# Side-chain changes in a minibinder against a 4'-phosphopantetheinyl transferase

The target is a 4'-phosphopantetheinyl transferase family protein from Faecalibacillus.

Target sequence: MSRLMNNSNNYIDLFIFKNEGYSRNNTIKKIFNTYYGYDVQDNNILVSKLGKPFLDSNKYYFNISHSGEYVIFAVSDDEIGIDIQKMDEINLGISERFFSPYEDKFIKKCNSFKRFYIIWTIKEAYIKYSGQGLNKTLNSFIVLHYNNSYYIYDSCLRSDIVISSFDWEKEYRISICSKYKNFNLFKIE

Starting binder: MTALQLLQAVRKFVRLNSEGMTKEQQEEFKKSILEEYEEKFKDKDDDKRKELMEIVELAIRFGFDP

Co-folded model of the target and the binder:
Amino acid sequence: MSRLMNNSNNYIDLFIFKNEGYSRNNTIKKIFNTYYGYDVQDNNILVSKLGKPFLDSNKYYFNISHSGEYVIFAVSDDEIGIDIQKMDEINLGISERFFSPYEDKFIKKCNSFKRFYIIWTIKEAYIKYSGQGLNKTLNSFIVLHYNNSYYIYDSCLRSDIVISSFDWEKEYRISICSKYKNFNLFKIE
Amino acid sequence: MTALQLLQAVRKFVRLNSEGMTKEQQEEFKKSILEEYEEKFKDKDDDKRKELMEIVELAIRFGFDP
């Protein structure tokens, strides 16, 4: 059982479930009521100026993402950003215009479709973590890769962020941006 | 307008205007945006128009992200 569910605040709870008529507010209410005993009402769900939903609470932070068949939902005791993307083919000649030359070189070296979604989902998770929204230009910061780990270089860098990035069911990439590395995974049927 | 600027503009438009849409509403919204940009780019040569429309389509797909 996660520390968040036992009032421990040191970890991330990541929920993954099928996208069967996704509703943002109903999902927020269902997860918090079912797994945390927190009876969230619509007026407790706020939206930042830059579009990130959050709770009228300083105990729980969350983030949501959906792509294709899946919704992911993360809960933490501190800021968190997540992203999931189905890894469909993409025109890499167009996508090279979105990222730095460093990132483009990484993408084009091998496994280019997967590497595009690695970079994309990490960037989206970081933007969501920071709450900067669509005002943050995708090429204003760099995702670095070395020793099988990913890092963010941003001139406005916040210290101690951790990037976790992994495949889900072969066809999806999930990335998490948080101060925590460890997370619990819950598949909801 | 650069490719990145087009991507970000369309993503922002979709994200701000698609909250609460059903899957069917999203497909209709997508068709509407594609038709608007097809018209906007009608005077571009075929290769440039195809490139710009691919950027628009990617932006729509990524704009439906919460």
């Amino acid at each position: 059982m996660s520390r968040l569910m036992n009032n421990s605040n040191n970890y991330i709870d990541l929920f993954i479930f099928k996208n069967e008529g996704y509703s943002r507010n109903n999902t927020i209410k269902k997860i918090f009521n079912t797994y945390y005993g927190y009876d969230v009402q619509d007026n407790n769900i706020l939206v930042s100026k830059l579009g990130k939903p959050f709770l009228d609470s300083n105990k729980y932070y969350f983030n949501i993402s959906h792509s294709g068949e899946y919704v992911i939902f993360a809960v933490s005791d501190d800021e968190i950003g997540i992203d999931i993307q189905k890894m469909d083919e993409i025109n890499l000649g167009i996508s090279e215009r979105f990222f730095s030359p460093y990132e483009d070189k990484f993408i084009k070296k091998c496994n280019s479709f997967k590497r595009f979604y690695i970079i994309w989902t990490i960037k989206e998770a970081y933007i969501k973590y920071s709450g900067q929204g669509l005002n943050k230009t995708l090429n204003s910061f760099i995702v670095l890769h070395y020793n099988n780990s990913y890092y963010i270089y941003d001139s406005c860098l916040r210290s101690d962020i951790v990037i976790s990035s992994f495949d889900w069911e072969k066809e999806y990439r999930i990335s998490i941006c948080s101060k925590y590395k460890n997370f619990n995974l819950f598949k909801i049927e | 307008m650069t490719a990145l600027q087009l991507l970000q503009a369309v993503r922002k438009f979709v994200r701000l205007n698609s909250e609460g849409m059903t899957k069917e509403q999203q497909e209709e919204f997508k068709k509407s945006i594609l038709e608007e940009y097809e018209e906007k780019f009608k005077d571009k040569d075929d290769d440039k128009r195809k490139e710009l429309m691919e950027i628009v389509e990617l932006a729509i797909r990524f704009g439906f992200d919460p």

All structures and binding effects described here are computed predictions, not experimental measurements.

## Pro66 to Ala

The binder's C-terminal Pro66 rests against the target's His66, and its backbone hydrogen-bonds to the target's Lys128. With Ala here, predicted binding is stronger, and the mutant becomes the incumbent.

Ala66 makes backbone hydrogen bonds with the target's Ser65 and His66, while the binder's Asp65 gains a hydrogen bond to the target's Ser67. Removing the proline ring frees a backbone NH and probably lets the tail align with this target strand.

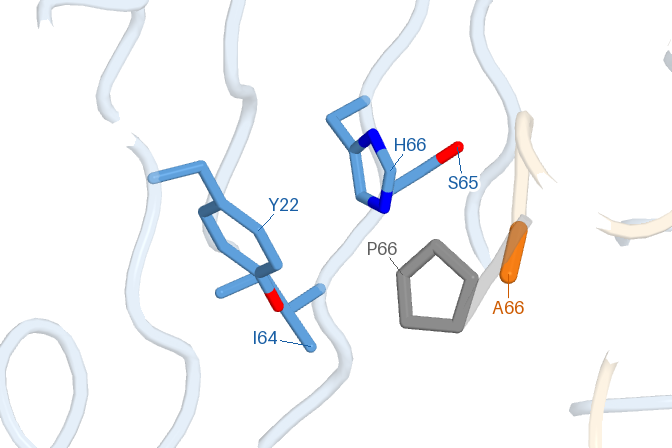
Pro66 to Ala near the target's Ile64, Ser65 and His66, with the old side chain gray, the new one orange and target residues blue. These views use one predicted model apiece and draw its polar contacts as dashes; some don't hold up in repeat predictions, and the text doesn't count them.

## Glu27 to Lys

Glu27, in the binder's second helix, has no steady contact with the target. Reversing its charge leaves the score about level, and the incumbent stays. Lys27 finds no lasting partner either, which likely explains the indifference.

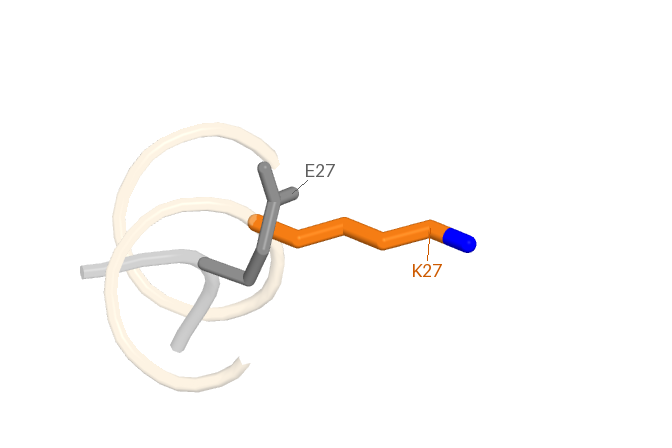
Glu27 to Lys, with no target residue close enough to draw.

## Asp65 to Pro

In the binder's tail, Asp65 hydrogen-bonds to the target's Ser67 and lies against Gln85. The Pro mutant is far inferior by the score and is discarded.

Pro65 only grazes the target's His66, and the binder's Phe64 loses its backbone hydrogen bond to that residue. Proline removes the polar side chain and restricts the backbone, and either could unseat the tail.

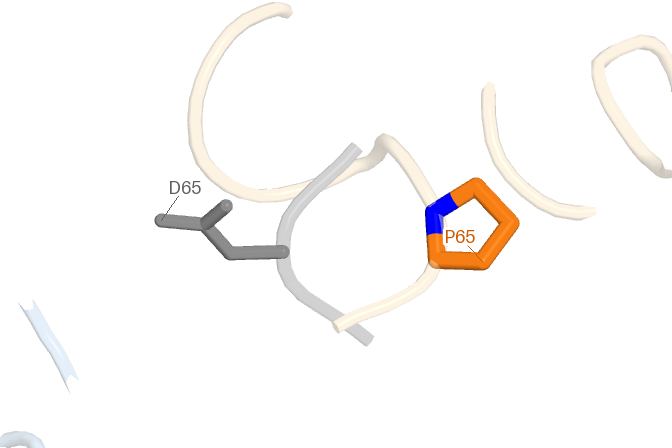
Asp65 to Pro, with the old binder laid onto the new pose and no target residue near enough to show.

## Leu4 to Glu

Leu4, in the binder's first helix, nestles against the target's Phe98, Leu138 and Asn139. Changing it to Glu is expected to reduce affinity, so Leu stays.

Glu4 touches the target's Thr137 and Leu138 and hydrogen-bonds to the latter's backbone, but leaves Phe98. The new bond apparently cannot repay the cost of putting a charge in a largely nonpolar site.

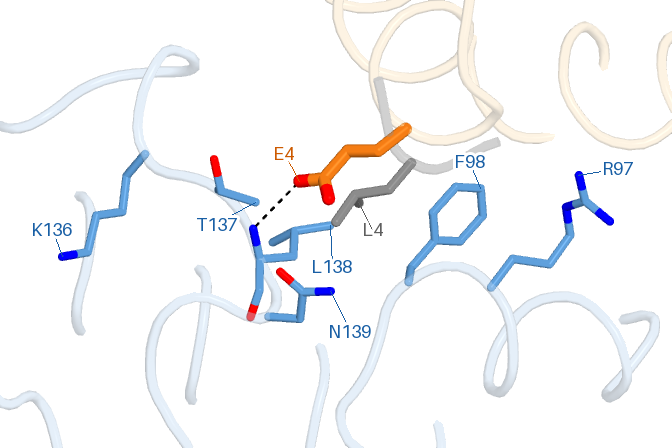
Leu4 to Glu among the target's Phe98, Thr137, Leu138 and Asn139.

## Leu7 to Ile

The binder's Leu7 meets the target's aromatic Phe98 and Trp120. Predicted binding is weaker with Ile, and the incumbent stands.

Ile7 reaches both rings, but Glu51, Glu54 and Ile55 in the binder's third helix lose contact with the target's Ile94. Branching closer to the backbone may alter how the helices sit together on the target.

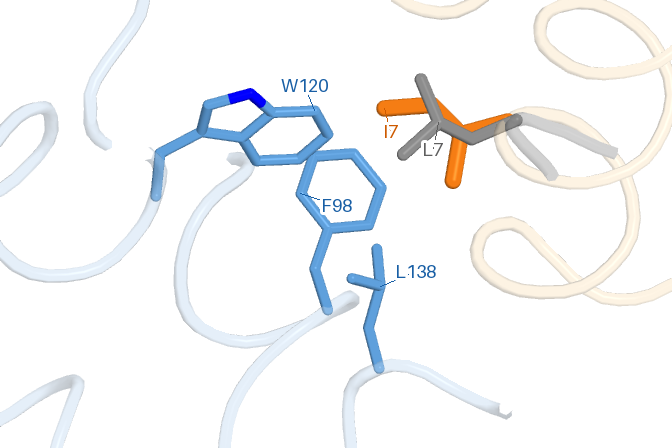
Leu7 to Ile beside the target's Phe98, Trp120 and Leu138.

## Ala66 to Asn

The binder's Ala66 holds the target's Ser65 and His66 through its backbone. The Asn mutant scores about the same and is not adopted.

Asn66 keeps those bonds and adds a backbone bond to the target's Lys128, while the binder's Phe64 loses its bond to His66. The similar results for Ala and Asn suggest that an unconstrained backbone matters more here than the side chain.

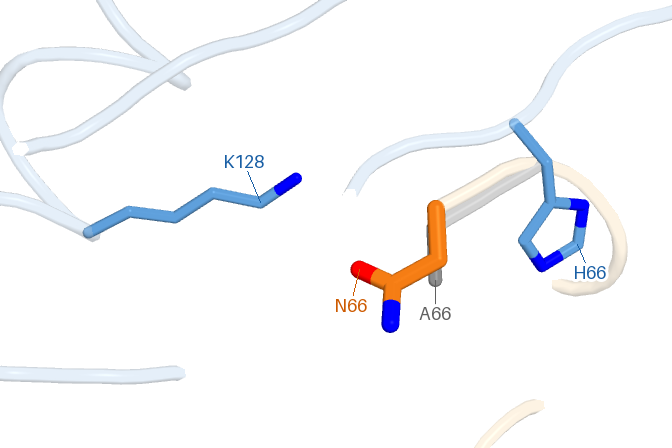
Ala66 to Asn near the target's His66 and Lys128.

## Leu4 to Phe

This mutant puts an aromatic ring in place of the binder's Leu4, which contacts the target's Phe98, Leu138 and Asn139. It is inferior by the score, and Leu is retained.

Phe4 touches the target's Phe98, Thr137 and Leu138, but the binder's Gln8 loses its hydrogen bond to the backbone of the target's Lys136. The larger ring may crowd this loop, so hydrophobicity alone seems insufficient.

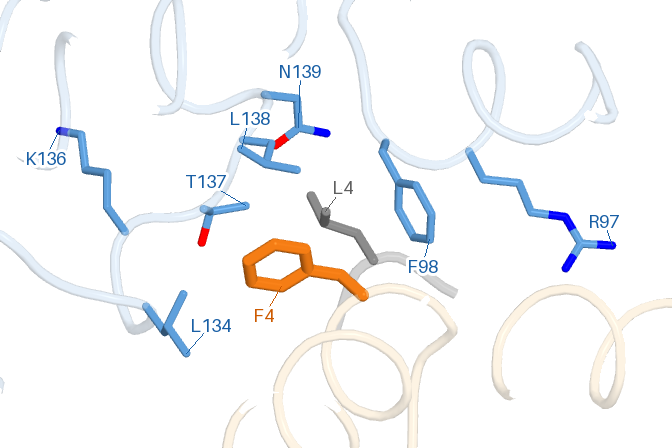
Leu4 to Phe with the target's Phe98 and residues Lys136 through Asn139.

## Gln8 to Leu

Gln8, in the binder's first helix, hydrogen-bonds to the backbone of the target's Lys136 and Leu138. A change to Leu is expected to reduce affinity and is dropped.

Leu8 still leans on the target's Leu138, but its side chain cannot hydrogen-bond. The loop's backbone probably needs a polar partner here.

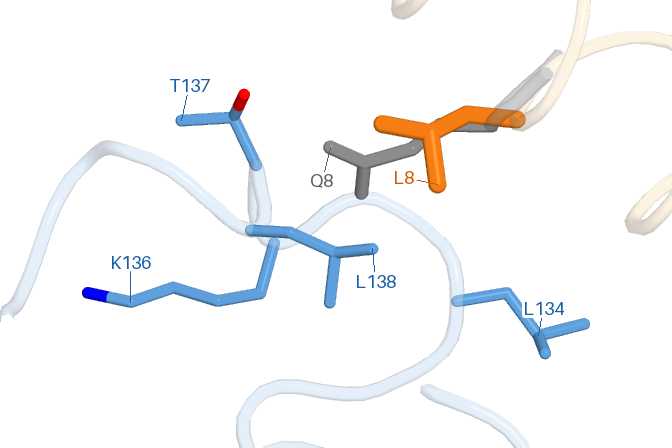
Gln8 to Leu by the target's Leu134, Lys136, Thr137 and Leu138.

## Leu16 to Val

Leu16, also in the first helix, makes no persistent contact with the target. Predicted binding is essentially unchanged with Val, and the incumbent remains. Val16 likewise has no steady partner, so this position seems to contribute little to recognition.

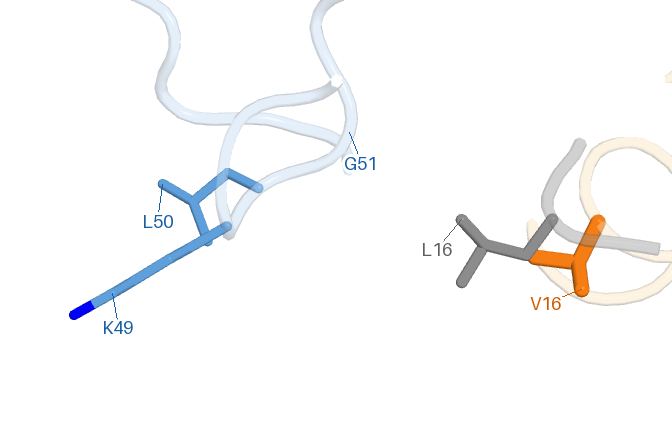
Leu16 to Val, with the target's Lys49, Leu50 and Gly51.

## Arg11 to Met

The binder's Arg11 lies against the target's Trp120 and forms a salt bridge with Glu124. The Met mutant is superior by the score and becomes the incumbent, carrying Ala66 with it.

Met11 gives up the salt bridge, keeps the target's Trp120 and adds Leu134, while the binder's Leu4 and Gln8 gain contact with the target's Thr137. A flexible nonpolar chain plausibly suits the space between Trp120 and Leu134 better than a charged one. The target's Glu124 still pairs with the binder's Arg15.

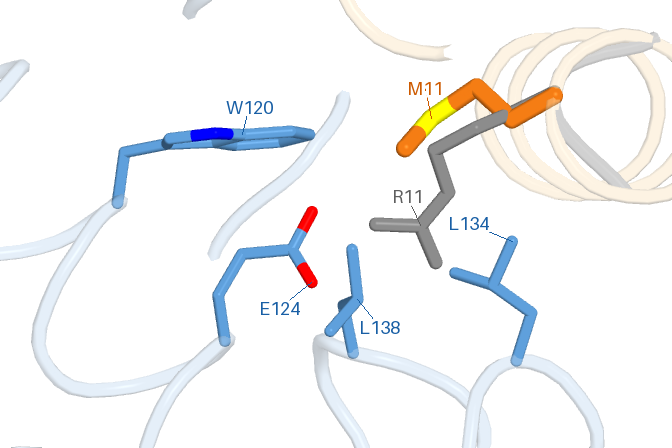
Arg11 to Met among the target's Trp120, Glu124, Leu134 and Leu138.

## Arg61 to Met

Arg61, in the binder's third helix, hydrogen-bonds to the target's Tyr117 and the backbone of Glu89. Met makes little difference to the score, so Arg stays.

Met61 loses both bonds and merely brushes the target's Gln85. Those bonds may be worth little more than the bonds to water they replace.

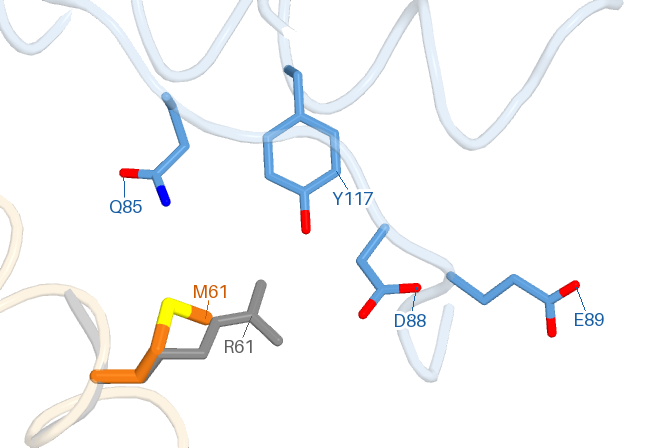
Arg61 to Met near the target's Gln85, Asp88, Glu89 and Tyr117.

## Leu58 to Tyr

On the same helix, Leu58 sits against the target's Ile90 and Phe98. With Tyr, expected affinity holds roughly steady, and the change is not kept.

Tyr58 retains the target's Ile90, trades Phe98 for Asn91 and Ile94, and hydrogen-bonds to the Asn91 backbone. The gains and losses appear to cancel.

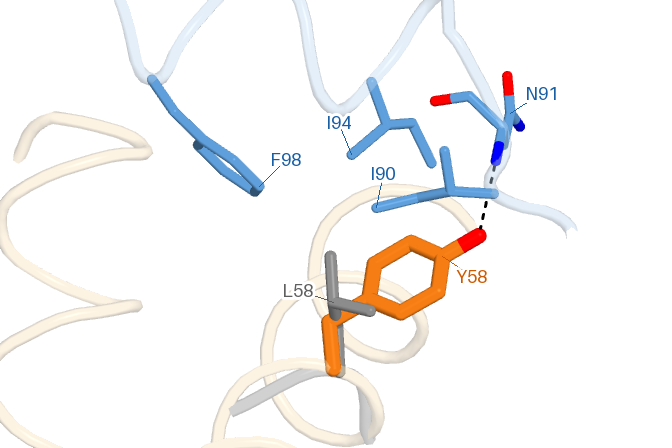
Leu58 to Tyr beside the target's Ile90, Asn91, Ile94 and Phe98.

## Lys12 to Gln

The binder's Lys12 touches the target's Leu134 and hydrogen-bonds to Asn135. The Gln mutant is on a par with the incumbent, which stays.

Gln12 preserves the contact with Leu134 but not the hydrogen bond, suggesting that neither that bond nor the positive charge is essential.

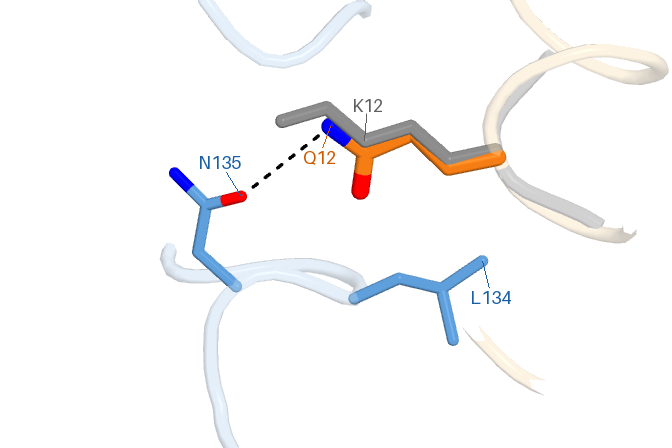
Lys12 to Gln next to the target's Leu134 and Asn135.

## Gln8 to Ile

In the present incumbent, Gln8 hydrogen-bonds to the backbone of the target's Leu134, Lys136 and Leu138, and touches Thr137. Predicted binding is much weaker with Ile, and Gln is retained.

Ile8 makes only nonpolar contacts, with the target's Leu134 and Leu138. As with Leu here, the lost hydrogen bonds are the likely cause. Ile's branching may add to the penalty, though the two changes are made in different incumbents.

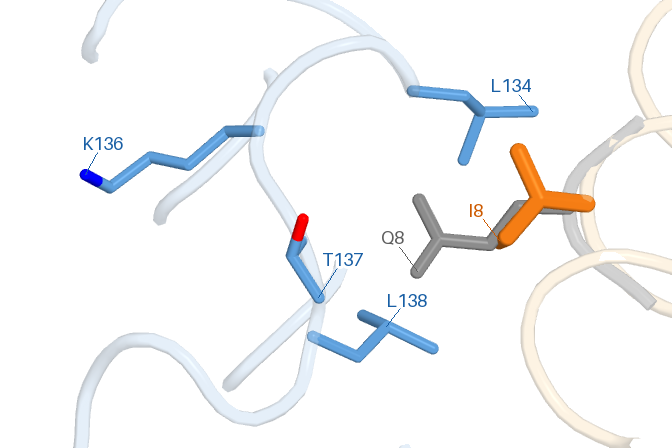
Gln8 to Ile by the target's Leu134, Lys136, Thr137 and Leu138.

## Leu4 to Ala

The binder's Leu4 now contacts the target's Phe98, Thr137, Leu138 and Asn139. Shortening it to Ala is expected to reduce affinity, and the incumbent holds.

Ala4 scarcely reaches the target's Arg97 and Phe98 and no longer meets the loop. Together with Glu and Phe, this points to a site that prefers a medium-sized nonpolar side chain.

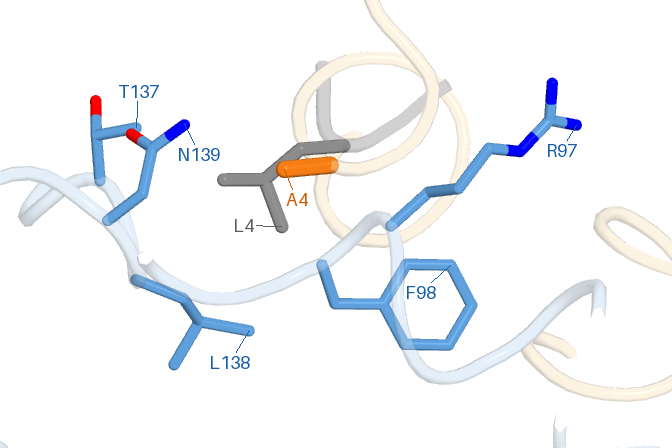
Leu4 to Ala with the target's Arg97, Phe98, Thr137, Leu138 and Asn139.

## Glu51 to Tyr

Glu51, in the binder's third helix, touches the target's Ile94 and forms a salt bridge with Arg97. Tyr gives a comparable score and is not carried forward.

Tyr51 keeps the contact with Ile94. The salt bridge disappears, but the binder's Lys48 is also no longer close to the like-charged Arg97, which may offset the loss.

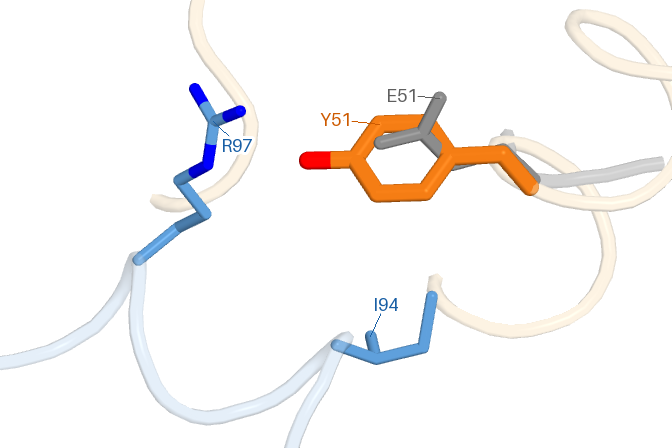
Glu51 to Tyr beside the target's Ile94 and Arg97.

## The resulting design

The best design combines Pro66 to Ala with Arg11 to Met. It is far superior to the start by the score, and its interface is predicted with confidence.

Final binder: MTALQLLQAVMKFVRLNSEGMTKEQQEEFKKSILEEYEEKFKDKDDDKRKELMEIVELAIRFGFDA

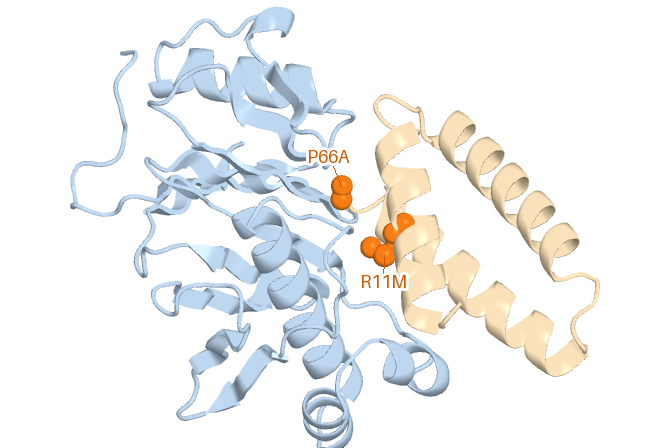
The whole final complex, with the target pale blue, the binder pale orange and the side chains that differ from the start as orange spheres.

## What this target wants from a binder

The predictions favor a first helix that presents well-fitted nonpolar side chains to the target's Phe98, Trp120, Leu134 and Leu138: Leu at binder positions 4 and 7, and Met rather than Arg at 11. Among them, position 8 is best served by Gln, whose amide bonds to the target loop's backbone. They also favor a tail that hydrogen-bonds along the target's Ser65 to Ser67, with Asp at binder position 65 and Ala or Asn at 66.

The third helix covers the target's Ile90, Ile94, Tyr117 and Trp120, partly through the binder's untested Ile55 and Phe62. Binder positions 51, 58 and 61 each tolerate the change tried, as do 12, 16 and 27.

The models argue against proline at binder positions 65 and 66, Leu or Ile at 8, Ile at 7, and a charged, aromatic or very small side chain at 4.